# Minibinder mutations against a DUF3052 domain-containing protein

Target, a DUF3052 domain-containing protein: MSQTLLEKLQLTDERNLLIQGLPSSIEKQFVKLAFAKNLTPLLKSKKIDFALIFAINEQQLKAIVQEVLPALQADGKFWVAYPKPGSKIATTLTRECSWGCIRGAGYEIVRDVALDHVWTAVRFKKAVPPVSFRAPLREPVLEEASTERSGTARKTASRSRKVANA

Starting minibinder: SEEEEEDLDYVAVMFEMMLYNGNPSLYKQNLKNIRKLLIKFGKKKYGKKYDENMDLKKFFEKVVEKYEKSEGKESMKEIILEVLR

Every structure and outcome here is a computed prediction, not a laboratory measurement.

## E6A+Y27M+N30S

In the starting design, binder E6 grazes target K88, Y27 rests on target I56, and N30 sits against target A90 and hydrogen-bonds to its backbone. Predicted affinity for this mutant is sharply down.

It cannot be placed reliably on the target. Serine may be too short to keep the hydrogen bond, but the three effects cannot be separated. The starting design remains the current lead.

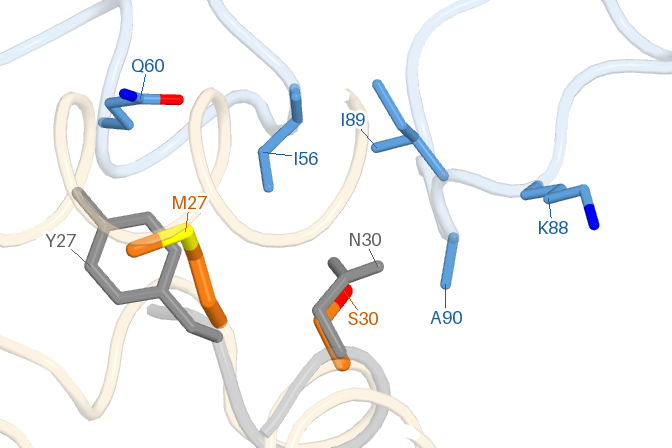
N30S and Y27M, overlaid on the earlier pose near target I56 and A90, with old side chains gray, new ones orange and target residues blue. In every panel, a dashed line is a polar contact in that particular model; the text counts only contacts that most of the models share.

## E6W

Binder E6, in helix 1, makes only glancing contact with target K88. Introduced alone, E6W is predicted to impair binding.

The tryptophan merely brushes target H117. It probably gives up a favorable charge near the lysine without finding anywhere to bury its ring. The mutation is dropped.

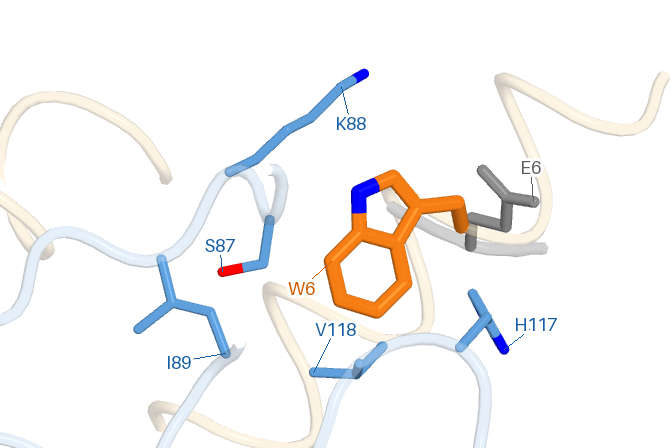
E6W beside target K88, H117 and V118.

## M17W+Y20L+L26Y

Binder M17 nestles among target F54, A55, I56 and W119, while Y20 lies against target G21 and K37. In helix 2, L26 contacts target Q59 and Q60, and its backbone hydrogen-bonds to target N57. Relative to the current lead, this mutant is predicted to bind far worse.

No dependable bound arrangement emerges, and the lead is unchanged. Tryptophan may overfill the hydrophobic patch, though either other mutation could contribute.

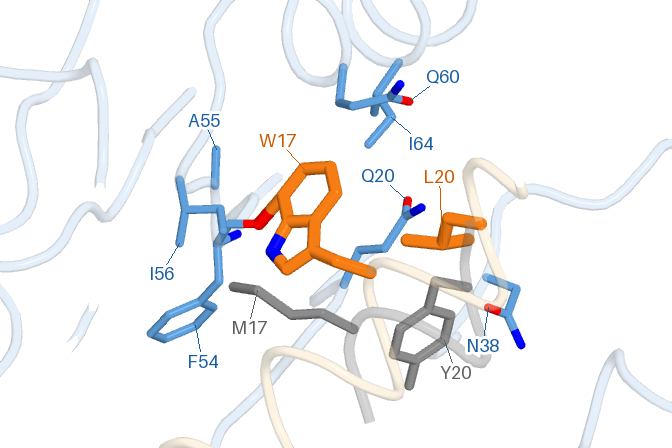
M17W and Y20L near target F54, A55 and I56.

## D9S+Y27T+N30W

Binder D9 has no consistent partner, Y27 covers target I56, and N30 hydrogen-bonds to the backbone of target A90. With these mutations, binding is expected to decrease greatly.

The docking is uncertain, and the mutant is set aside. Threonine offers less packing surface than tyrosine, and tryptophan is unlikely to reproduce the hydrogen bond of a small amide.

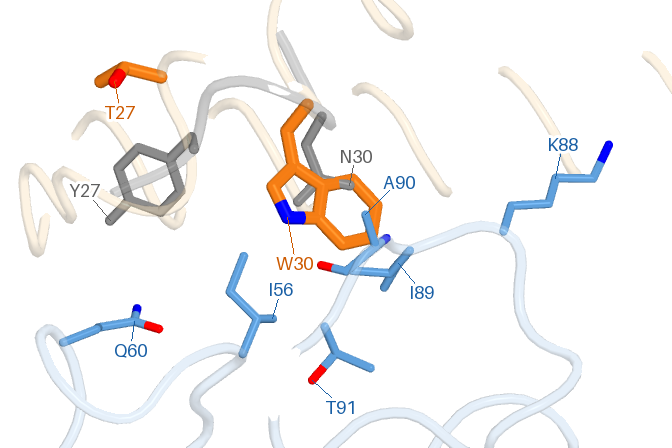
N30W and Y27T, overlaid on the earlier pose near target I56 and A90.

## M17Y

Binder M17 fills the nonpolar patch formed by target F54, A55, I56 and W119. M17Y is expected to lower affinity severely.

The model finds no convincing placement, so methionine stays. One plausible reason is that the patch has neither room nor a hydrogen-bond partner for the tyrosine hydroxyl.

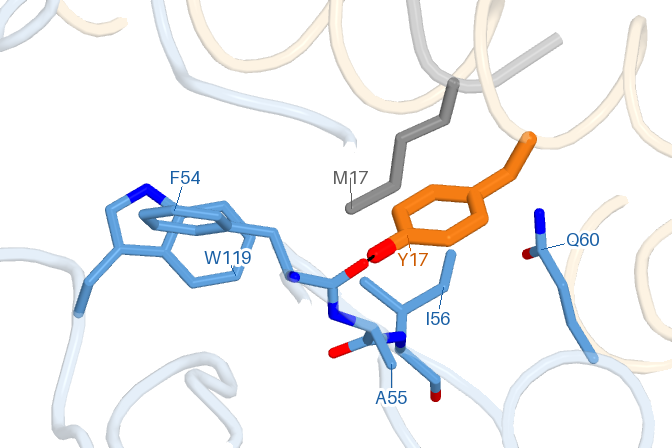
M17Y among target F54, A55, I56 and W119.

## E16G+Y20F+L26A

Binder E16 hydrogen-bonds to the backbone of target S24, Y20 meets target G21 and K37, and L26 engages target N57, Q59 and Q60. The affinity prediction is down by a wide margin.

The bound position is unresolved, and the lead stands. Each mutation strips atoms from a contacting side chain, and glycine may also loosen helix 1.

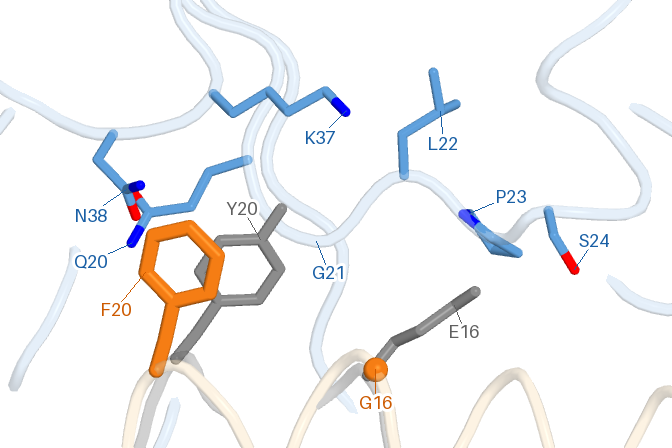
Y20F and E16G, overlaid on the earlier pose near target G21, S24 and K37.

## E6K+L26M+Q29E

Binder E6 skims target K88, L26 leans on target Q59 and Q60, and Q29 lies against target A90. Together, these mutations are predicted to impair binding.

The new contacts cannot be assigned reliably. Lysine may repel target K88, and glutamate may be costly to shield from water beside target A90. None is kept.

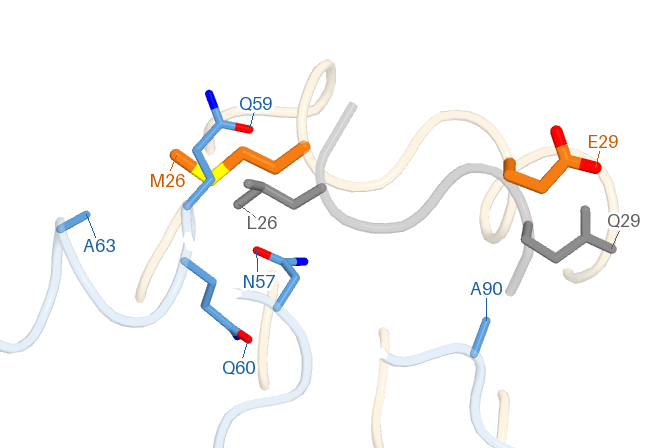
L26M and Q29E near target N57, Q59, Q60 and A90.

## V13I

Binder V13, in helix 1, only just reaches target P23, I89 and W119. Relative to the current lead, V13I is predicted to bind better.

Isoleucine now packs against target I89. Its extra carbon probably closes a small hydrophobic gap while preserving the branched shape of valine. This mutant becomes the current lead.

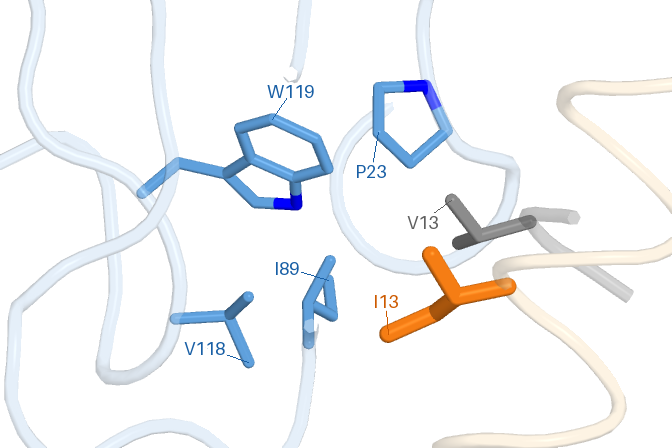
V13I among target P23, I89, V118 and W119.

## D7E+L26G+Q29E

Binder D7 forms a salt bridge with target K88, L26 contacts target N57, Q59 and Q60, and Q29 touches target A90. Binding of this mutant is expected to fall far below that of the V13I lead.

No trustworthy complex is obtained, and the mutations are discarded. Glycine removes the leucine's packing surface and may destabilize helix 2, while the longer acid at position 7 could misalign the salt bridge.

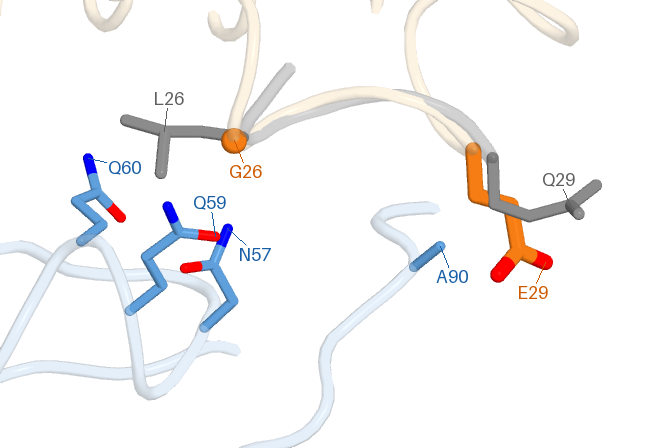
L26G and Q29E near target N57, Q59, Q60 and A90.

## M17F+L26I+Q29A

In the current lead, binder M17 contacts target I56 and W119, L26 meets target N57, Q59 and Q60, and Q29 rests on target A90. This combination is expected to lower affinity.

Binder F17 keeps both of methionine's partners and adds target F54 and Q60. However, I26 loses target Q59 despite keeping its backbone hydrogen bond, and A29 hardly reaches target A90. These helix 2 losses may outweigh any gain from the ring, and the lead is unchanged.

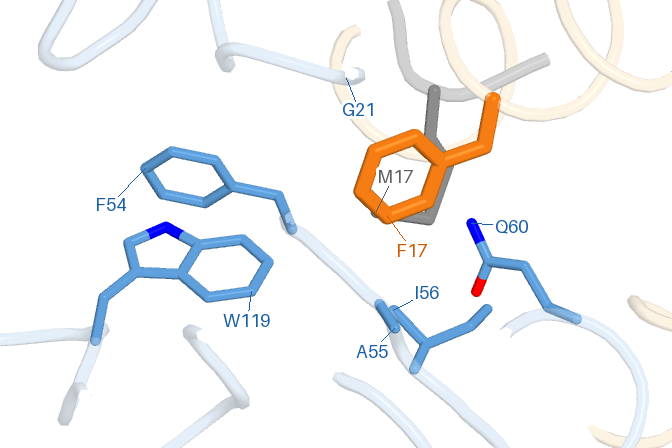
M17F among target F54, I56, Q60 and W119.

## Y27S+N30D+K32E

Binder Y27 covers target I56 and hydrogen-bonds to target Q60, N30 bonds to the backbone of target A90, and K32 has no regular partner. Predicted affinity is steeply down.

The binder's placement is uncertain, and the mutant is dropped. Serine lacks the ring, and aspartate cannot donate a hydrogen bond as asparagine does, so either could weaken the hold of helix 2.

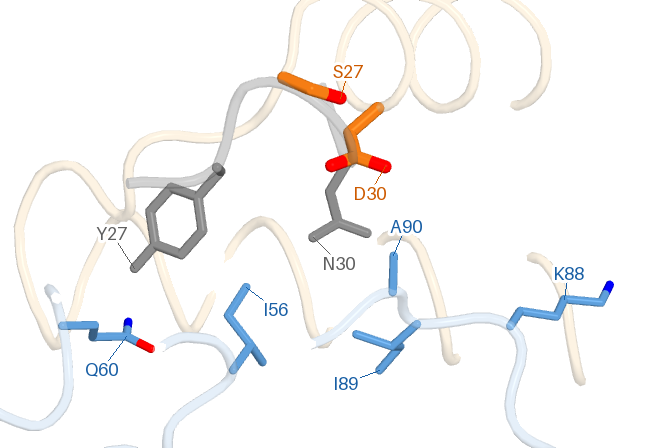
N30D and Y27S near target I56, Q60 and A90.

## Y10E+M17F+F41Y

Binder Y10 lies against target K88 and I89, M17 contacts target I56 and W119, and F41 makes no lasting target contact. Introduced together, these mutations are predicted to improve binding.

The binder shifts. E10 contacts target S87, K88 and V118 and hydrogen-bonds to the K88 backbone. F17 covers target F54, A55, I56 and W119, while Y41 still lacks a partner. Binder E6 and D9 now engage target H117, and D9 also reaches target S25. In exchange, binder M14 leaves target I56, and L26 loses target Q59 and its hydrogen bond to target N57.

A ring without a hydroxyl plausibly suits the nonpolar patch, but no single mutation can be credited. All three join V13I in the current lead.

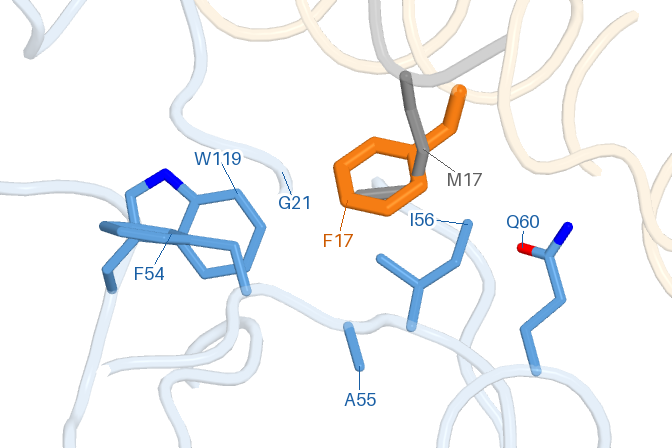
M17F among target F54, A55, I56 and W119.

## E6P+E16S+F17W

Binder E6 now rests on target H117, E16 hydrogen-bonds to the backbone and side chain of target S24, and F17 occupies the nonpolar patch. Binding is expected to decrease drastically with these mutations.

No reliable pose is found, and the lead stands. Proline may distort helix 1, serine may fall short of target S24, and tryptophan may be too bulky.

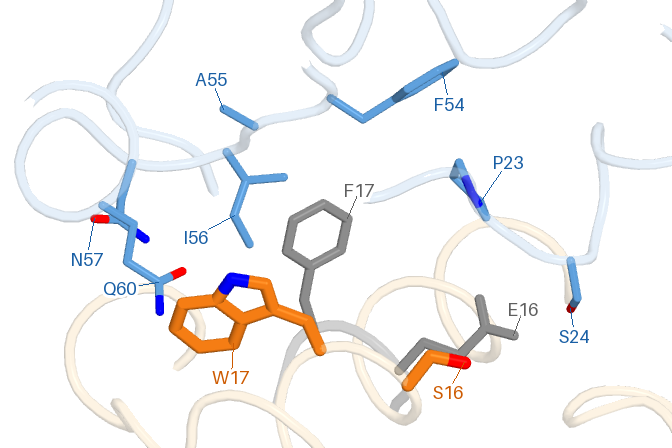
F17W and E16S, overlaid on the earlier pose near target S24, F54 and I56.

## L26I

In the shifted pose, binder L26 sits among target I56, N57, A90 and T91. L26I is expected to lower affinity.

Isoleucine only grazes target N57 and Q60, and binder N23 loses its hydrogen bond and packing with target N57. New packing of binder E16 on target S24 and binder Y27 on target I56 apparently does not compensate. Branching nearer the backbone probably fits this site poorly, so leucine stays.

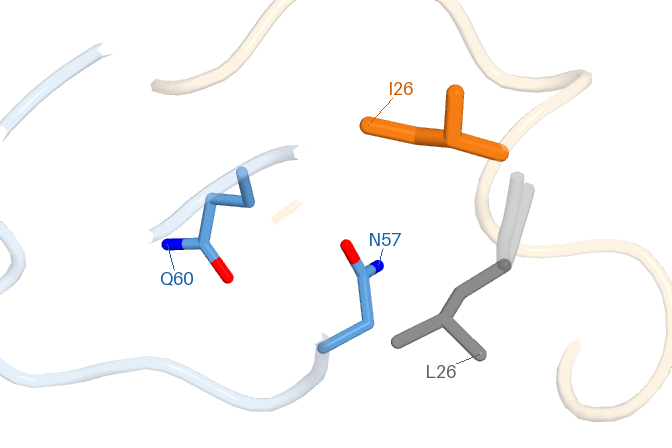
L26I near target N57 and Q60, with the earlier binder overlaid on the new pose.

## E2K+P24K+V83L

Binder E2, P24 and V83 lie in helices 1, 2 and 4, and none consistently touches the target. Predicted affinity for this mutant is up.

The new residues also lack stable target partners, so contacts do not explain the gain. Altered helix stability or overall charge is a possibility. All three mutations are kept.

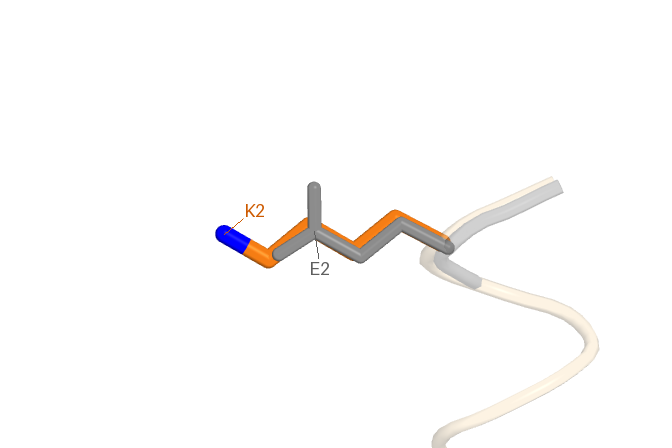
E2K, with no target residue close enough to draw.

## The resulting design and what the target favors

The best design carries E2K+Y10E+V13I+M17F+P24K+F41Y+V83L. It is predicted to bind far better than the start, with a confidently modelled interface.

Final sequence: SKEEEEDLDEVAIMFEFMLYNGNKSLYKQNLKNIRKLLIKYGKKKYGKKYDENMDLKKFFEKVVEKYEKSEGKESMKEIILELLR

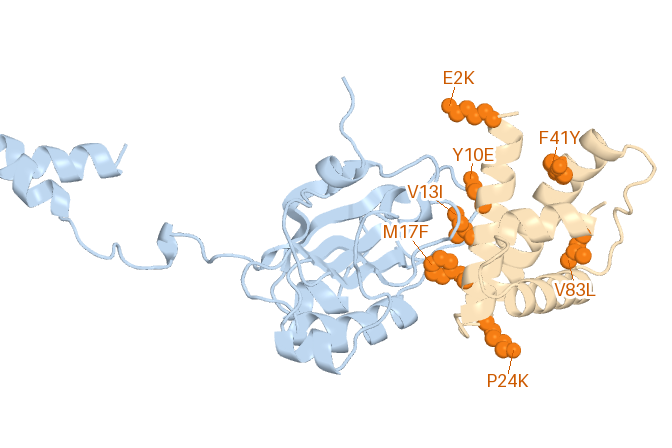
The final complex, with the target pale blue, the binder pale orange and side chains that differ from the start as orange spheres.

The predictions favor a closely fitted hydrophobic center on helix 1: isoleucine at binder position 13 against target I89, V118 and W119, and phenylalanine at 17 against target F54, A55, I56 and W119. Hydrogen-bonding acids flank it, with binder D9, E10 and E16 meeting target H117, K88 and S24, respectively.

On helix 2, they favor leucine at 26 and amides at 29 and 30 against target A90, with N30 bonding to its backbone. Binder N21, N23 and N33 add hydrogen bonds to target Q60, Q59 and K88, though these positions are untested.

The predictions argue directly against tyrosine at binder position 17, isoleucine at 26 and tryptophan at 6. Combined mutants also suggest avoiding tryptophan at 17, shorter side chains at 16, 26 or 27, and replacement of N30.